The problem at this site is how to cover a largely nonpolar, mostly helical surface while accommodating the acidic side chains scattered around it. The target is a resolvase/invertase-type recombinase catalytic domain-containing protein from Saccharothrix, and the binder is a 64-residue, three-helix minibinder. Every structure and binding outcome here is computed rather than measured.

Target sequence: MVATSDGDGRGALGSWMAGASGDGRRAGSGGGAGGVRFAFYGCVGGSDPEGPGVSEAWQREMAEHTIAGRGVIVAGFFDVGVTARVSWSDRPRASVLLAASGVPGRGFDAVVVGDYERAFGSVAEFKELVLLFEDRGVPVWMPEAGGLVSVNGPDFAALLTVLQSVVHSPAVRGVGAGRRRLGRQGGGRVRP

Starting binder: MRERFIRRYGYRSYLRYYFRFLRRIGLLKRLASRVKDDPDLPDLYEFVKRQIDFWRDILERFRR

Predicted starting complex, target first:
């Protein structure tokens, strides 16, 4: 046990990792020895009805559920006031996580996301990021994958289909039907 | 878990997430029905079935 310092000379990121790792060793609660060290990522725009505190707490709880029995969250990255349409490289905290994933001694083994819709702006962006993380040896987990995003098996194509048809575009079927009537008779653009 | 969620985050938030999970399960079931007999999509069907089970488990924990 080294009580005095992080001797590796890593900047603020390394210091942040060291502080988080003390909490990440949650002894006694885990099922197995070691466990995977997860970096949590979440994001919330300014229009979220629950606000950033509730949204972050829930995204973290979903992430904890997703990784239960496999590991612990040792680091957290959360963007506030940033919509999913903003590229990860332009998000204050996501860009730091991206950079950290490429650095030796990064302090985490995998990334977990608590809510696909809040974290990723498109299936294309999701695919690019997951493949980038996998190339760096950093698997990604999320509830919409049922856990690990398995990039090298048949489940990956199935996941992309579900994200596109169930998660990204559910409003097409509900919103059009639900908002047809205005306060006036005959309103709306399309009438039979 | 329901009582603790409501005390910490409020009843409106609980209902919003609860119905979001129900809606997701419903949409997954519809997708499963559309693809279950398609010989070109067995991997999708099997994945969707596993996802339905995963979200049902989350919903059951959320209701308790």
């Amino acid at each position: 046990m080294v009580a005095t310092s992080d001797g590796d000379g890593r900047g603020a990121l390394g210091s942040w990792m060291a502080g988080a790792s003390g909490d990440g060793r949650r002894a006694g609660s885990g099922g197995g020895a070691g466990g995977v060290r997860f970096a949590f990522y979440g994001c919330v725009g300014g229009s979220d009805p629950e606000g950033p505190g509730v949204s972050e707490a829930w995204q973290r709880e979903m992430a904890e559920h997703t990784i239960a029995g496999r590991g612990v969250i040792v680091a957290g990255f959360f963007d506030v006031g940033v919509t999913a349409r903003v590229s990860w490289s332009d998000r204050p905290r996501a860009s730091v996580l991206l950079a950290a994933s490429g650095v030796p001694g990064r302090g985490f083994d995998a990334v977990v996301v608590g809510d696909y819709e809040r974290a990723f702006g498109s299936v294309a962006e999701f695919k690019e990021l997951v493949l980038l993380f996998e190339d760096r040896g950093v698997p990604v987990w999320m509830p919409e994958a049922g856990g690990l995003v398995s990039v090298n098996g048949p489940d990956f194509a199935a996941l992309l289909t579900v994200l596109q048809s169930v998660v990204h575009s559910p409003a097409v079927r509900g919103v059009g039907a639900g908002r047809r009537r205005l306060g006036r008779q005959g309103g709306g653009r399309v009438r039979p | 878990m329901r009582e603790r969620f409501i005390r910490r985050y409020g009843y409106r938030s609980y209902l919003r997430y609860y119905f979001r999970f129900l809606r997701r399960i419903g949409l997954l079931k519809r997708l499963a029905s559309r693809v279950k007999d398609d010989p070109d999509l067995p991997d999708l069907y099997e994945f969707v079935k596993r996802q339905i089970d995963f979200w049902r488990d989350i919903l059951e924990r959320f209701r308790r």

Mutations are always in the binder, and the residues they contact are the target's. Each round is built on the current lead, initially the starting design, and compared with it.

We begin with leucine 44 to phenylalanine, in helix 3, where the leucine rests against Ala158 and Thr161. This binder is predicted to bind more weakly. The ring also reaches Val162, but the pose shifts and the binder's Asp43 leaves Pro154, suggesting that the extra bulk fits only by displacing the binder. Leucine stays.

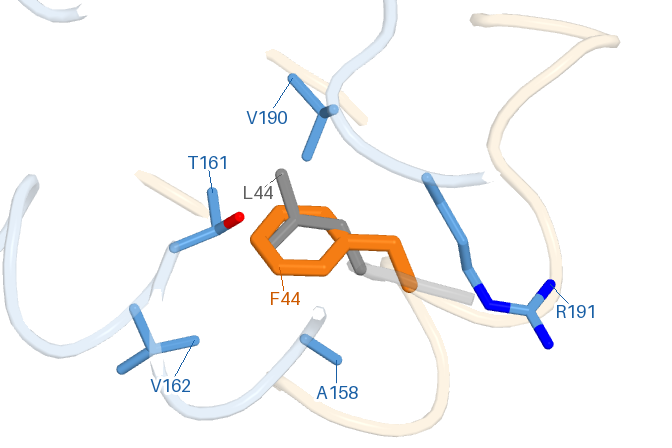
Leucine 44 to phenylalanine near Ala158, Thr161 and Val162, with the old side chain gray, the new one orange and target residues blue. Throughout, dashed lines are the polar contacts of just the one model drawn; the description keeps to bonds found in a majority of the models.

Next comes phenylalanine 5 to tryptophan, at a helix 1 position that lies against Trp58. The modelled complex is tighter, and this becomes the current lead. The indole keeps Trp58 and adds Ala57, probably because a broader ring covers more of this nonpolar patch. Elsewhere, the binder's Phe21 gains Met62 and its Leu27 gains Val172.

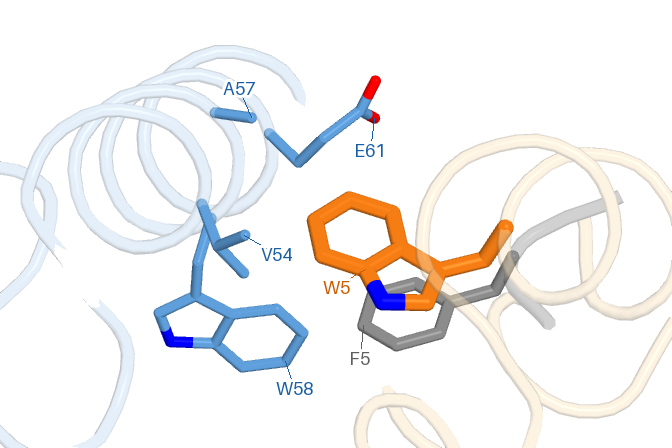
Phenylalanine 5 to tryptophan beside the target's Ala57 and Trp58.

Also in helix 1, arginine 4 to tyrosine is paired with tyrosine 9 to lysine. The arginine forms a salt bridge with Glu61, and the tyrosine covers Val54 and Ala57. Predicted binding is about the same, and neither is kept. The bridge disappears, but Lys9 retains both partners and adds Trp58, its aliphatic stem apparently standing in for the ring.

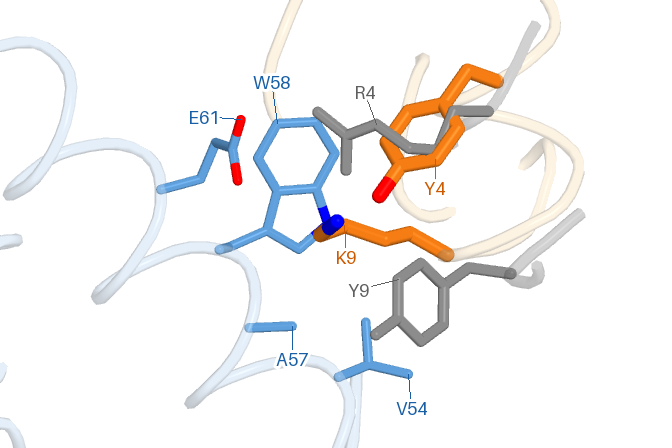
Arginine 4 to tyrosine and tyrosine 9 to lysine, with the target's Val54, Ala57, Trp58 and Glu61.

The following round combines phenylalanine 21 to tyrosine with aspartate 43 to tyrosine. Phe21, in helix 2, contacts Trp58 and Met62, while Asp43 touches Pro154. The pair is predicted to reduce affinity and is dropped. Those contacts survive, and Tyr21 even hydrogen-bonds to Trp58, so the contacts alone do not explain the loss.

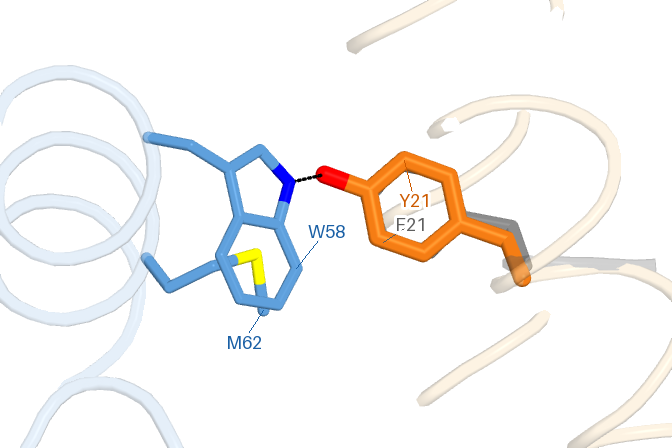
Phenylalanine 21 to tyrosine beside the target's Trp58 and Met62.

In helix 2, tyrosine 17 to isoleucine accompanies leucine 27 to tryptophan. The tyrosine lies against Glu50 and Trp58, hydrogen-bonding to the former, and the leucine meets Val166 and Val172. The variant is expected to bind less tightly and is set aside. Ile17 loses Glu50, and although Trp27 keeps both valines, the binder's Leu28 and Leu31 leave Val166. Either lost polar contact or crowding could be responsible.

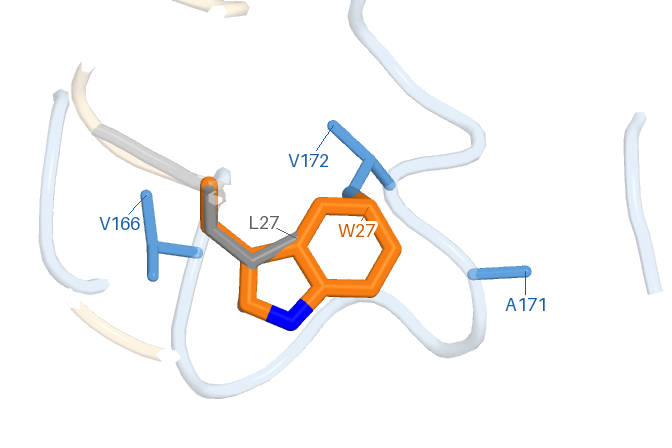
Leucine 27 to tryptophan near the target's Val166 and Val172.

Arginine 30 to glutamine comes with phenylalanine 47 to histidine. Arg30 only grazes Val172, whereas Phe47, in helix 3, sits among Asp155, Ala158, Leu159 and Val162. Predicted binding weakens, and the current lead stands. Gln30 has no lasting contact, and His47 retains only Ala158 and Leu159. A smaller, polar ring plausibly suits this greasy spot poorly, though its effect is not isolated.

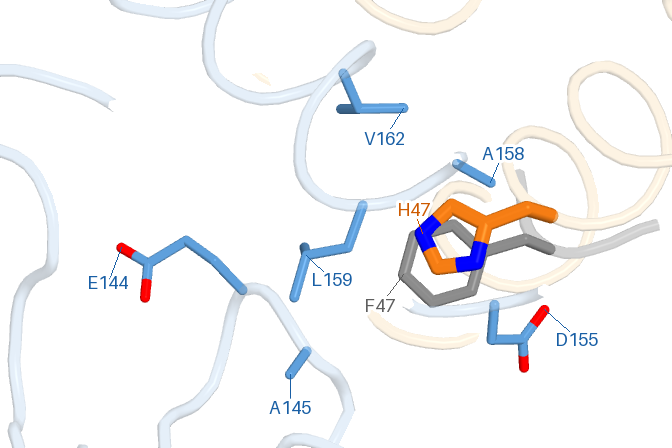
Phenylalanine 47 to histidine among the target's Asp155, Ala158, Leu159 and Val162.

Next door, valine 48 to arginine replaces a side chain that just brushes Val162. The modelled complex is far weaker, so valine stays. Arginine finds no stable partner, while the binder's Trp55 loses Met62 and its Leu27 loses Val172. A long, charged side chain may disrupt the binder's own packing here.

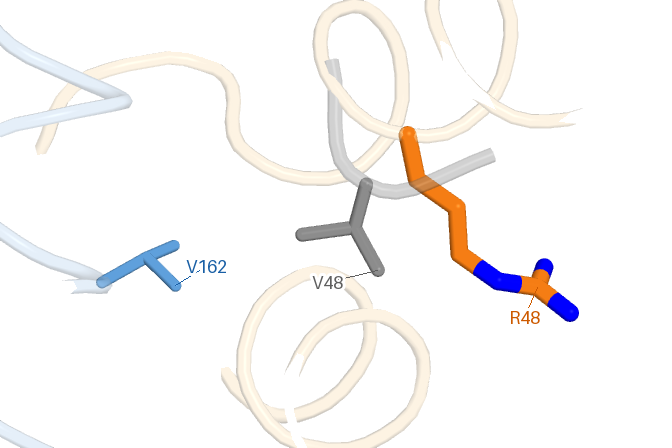
Valine 48 to arginine near the target's Val162.

Back in helix 2, arginine 24 to asparagine tests a residue that forms a salt bridge with Glu117. The binder is predicted to be about as able to bind as before, and the mutation is not kept. Asparagine makes no persistent contact, which suggests the bridge contributes little overall.

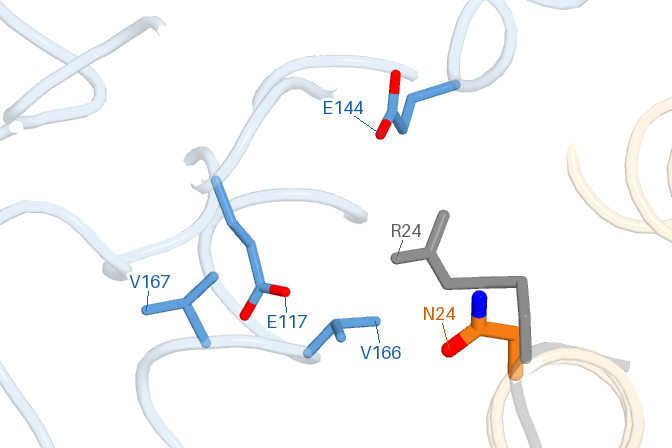
Arginine 24 to asparagine, with the target's Glu117, Glu144 and Val166.

Tyrosine 17 to lysine is then tried with arginine 20 to glutamine. Tyr17 contacts Glu50 and Trp58, while Arg20 pairs with Asp115 but lies near the like-charged Arg118. Predicted affinity is essentially unchanged, as is the current lead. Lys17 forms a salt bridge with Glu50 and still touches Trp58. Gln20 gives up attraction and repulsion together, which may roughly cancel.

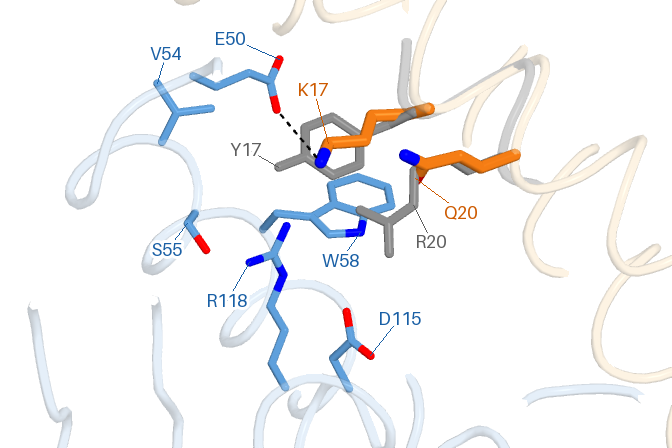
Tyrosine 17 to lysine and arginine 20 to glutamine, with the target's Glu50, Trp58, Asp115 and Arg118.

Isoleucine 58 to leucine alters a helix 3 residue lying against Met62 and His65. The variant is expected to bind about as tightly, and isoleucine is retained. Leucine keeps only His65, so a similarly sized aliphatic group seems adequate even without Met62.

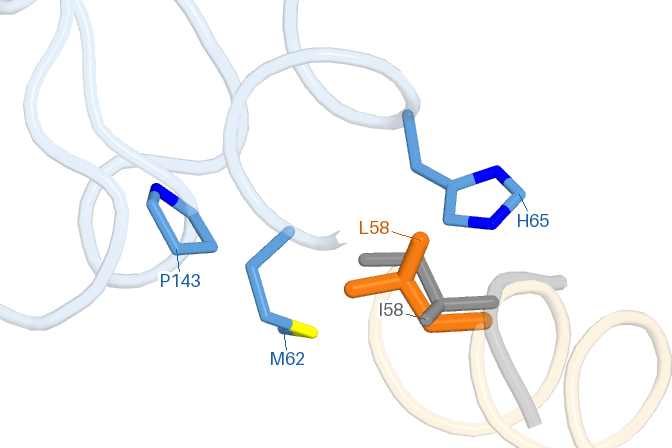
Isoleucine 58 to leucine near the target's Met62 and His65.

Tryptophan 5 to methionine is combined with leucine 27 to isoleucine. Trp5 covers Ala57 and Trp58, and Leu27 spans Val166 and Val172. This binder is predicted to bind more weakly and is discarded. Met5 trades Ala57 for Glu61, and Ile27 loses Val172. Poorer nonpolar coverage at either site could account for it.

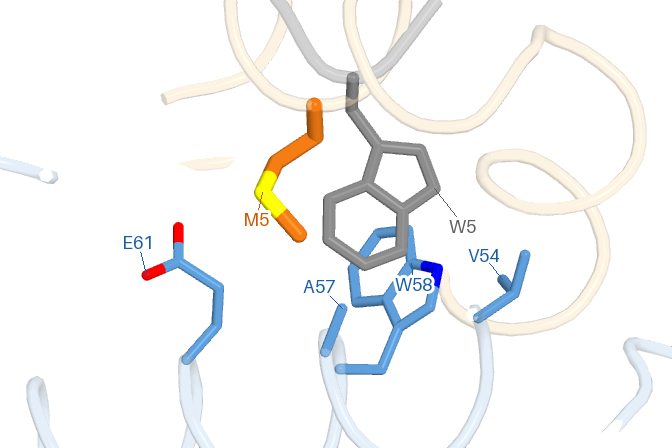
Tryptophan 5 to methionine beside the target's Ala57, Trp58 and Glu61.

In helix 3, leucine 44 to isoleucine joins tryptophan 55 to valine. Leu44 touches Ala158 and Thr161, while Trp55 reaches Met62, Pro143 and Glu144. The modelled complex is less tight, and both originals stay. Ile44 preserves its partners, but Val55 has no steady contact, making the missing indole the likelier, though unproven, cause.

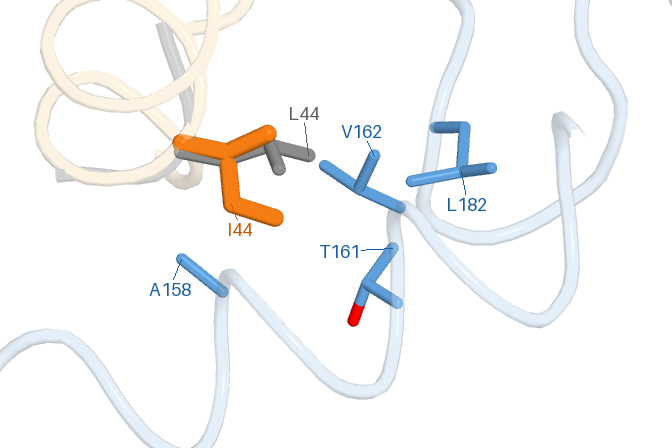
Leucine 44 to isoleucine near the target's Ala158, Thr161 and Val162.

Arginine 20 to glutamine returns alongside arginine 24 to tyrosine. These arginines pair with Asp115 and Glu117 respectively, with Arg20 also close to Arg118. Predicted binding improves, and both mutations enter the current lead. Tyr24 settles against Val166, Gln20 skims Val175 and Gly176, and the binder's Trp55 gains a hydrogen bond to the Pro143 backbone. Nonpolar packing may be worth more here than salt bridges, but neither mutation is tested alone.

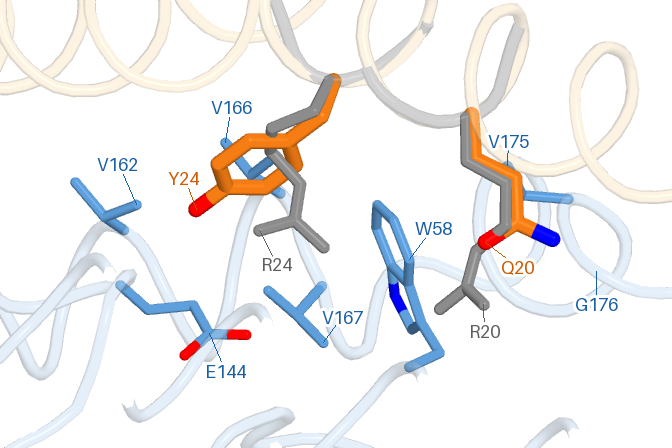
Arginine 20 to glutamine and arginine 24 to tyrosine, with the target's Val166, Val175 and Gly176.

On this background, tyrosine 17 to lysine is paired with isoleucine 58 to phenylalanine. Tyr17 rests on Glu50 and Trp58, and Ile58 on Met62 and His65. The pair is predicted to lower affinity and is not adopted. Phe58 keeps both partners, while Lys17 retains Trp58 but sits near Arg118 without bridging to Glu50. Charge repulsion or the ring's bulk could be at fault.

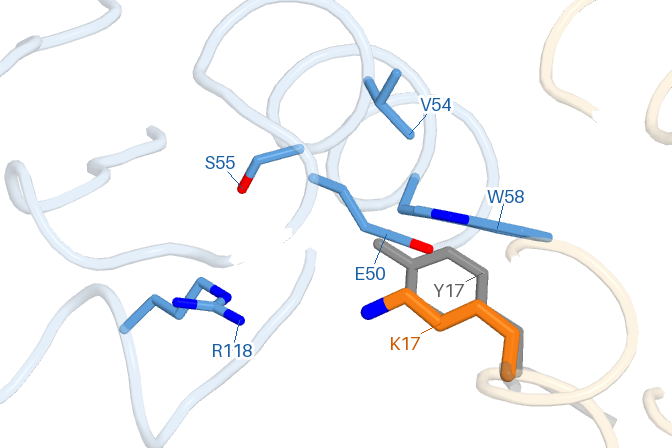
Tyrosine 17 to lysine, with the target's Glu50, Trp58 and Arg118.

Tyrosine 9 to phenylalanine comes with aspartate 43 to valine. Tyr9 covers Val54 and Ala57, and Asp43 touches Pro154. The variant is expected to bind less tightly and is dropped. Phe9 adds Trp58 and Glu61, and Val43 keeps Pro154, but the pose shifts, costing the binder's Trp5 its Ala57 contact and its Ser13 a hydrogen bond to Glu50. That repositioning may outweigh the gains.

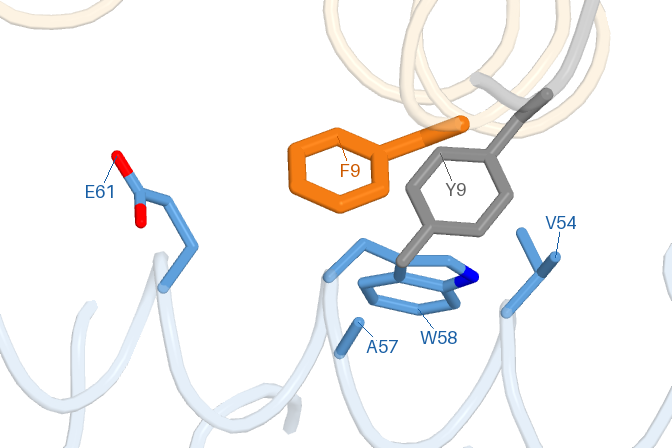
Tyrosine 9 to phenylalanine near the target's Val54, Ala57, Trp58 and Glu61.

Another round couples tyrosine 17 to lysine with aspartate 57 to alanine. Tyr17 lies on Glu50 and Trp58, while Asp57 has no regular target contact. Predicted binding is about equal, and the current lead holds. Ala57 of the binder stays clear of the target, and Lys17 again bridges to Glu50 and touches Trp58. Lysine thus looks tolerable, casting suspicion on Phe58 in the earlier pairing.

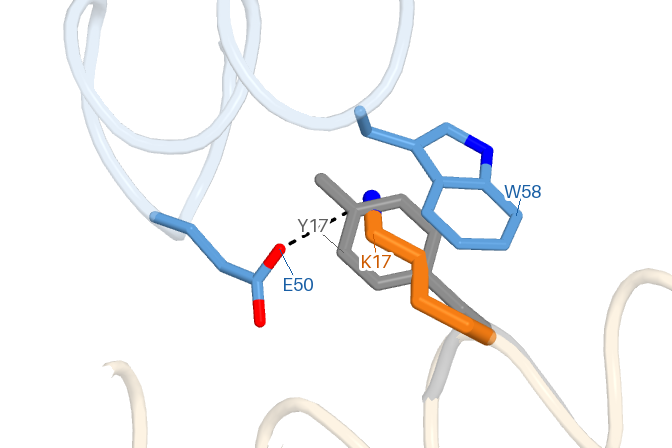
Tyrosine 17 to lysine beside the target's Glu50 and Trp58.

Tyrosine 9 to phenylalanine is also tried alone, removing the hydroxyl from the ring against Val54 and Ala57. The modelled complex is about as tight, and tyrosine stays. Both contacts persist, so the hydroxyl seems dispensable, and the earlier loss more likely reflects the binder's Val43 or that combination.

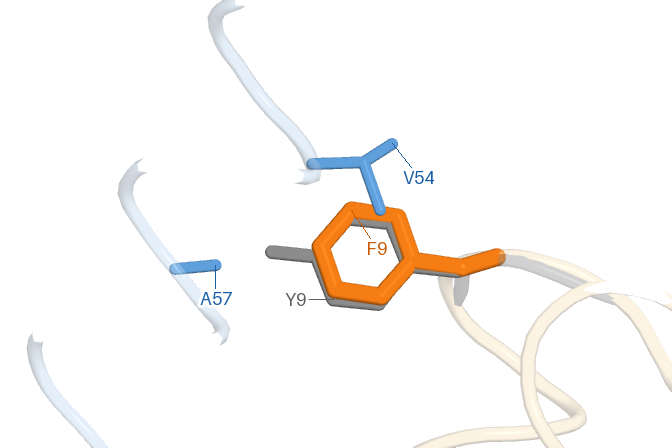
Tyrosine 9 to phenylalanine beside the target's Val54 and Ala57.

The best design carries phenylalanine 5 to tryptophan, arginine 20 to glutamine and arginine 24 to tyrosine. It is predicted to bind far better than the start, with a confidently modelled interface.

Final binder: MRERWIRRYGYRSYLRYYFQFLRYIGLLKRLASRVKDDPDLPDLYEFVKRQIDFWRDILERFRR

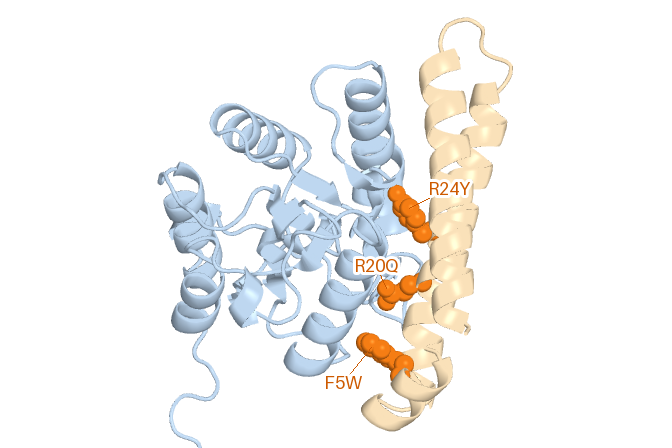
The final complex, with the target pale blue, the binder pale orange and side chains that differ from the start as orange spheres.

For this target, the predictions favor broad, well-fitted nonpolar coverage. Around the target's Trp58, that means tryptophan at binder position 5, supported by phenylalanine at 21. Against the target's Val166, they favor leucine at 27 and tyrosine at 24, the latter together with glutamine at 20. In helix 3, the binder's Leu44 and Phe47 cover the patch around Ala158, while its Trp55 spans Met62 and Pro143. Positions 9 and 17 appear to accept either an aromatic ring or lysine, and 58 either isoleucine or leucine. The binder's Arg16 and Arg50 retain salt bridges to Glu50 and Asp155, though neither is tested.

Above all, the predictions argue against arginine at 48, and also against phenylalanine at 44. More tentatively, since the evidence comes from paired mutations, they discourage replacing Asp43, putting a polar ring at 47, shrinking 55 or enlarging 27 or 58.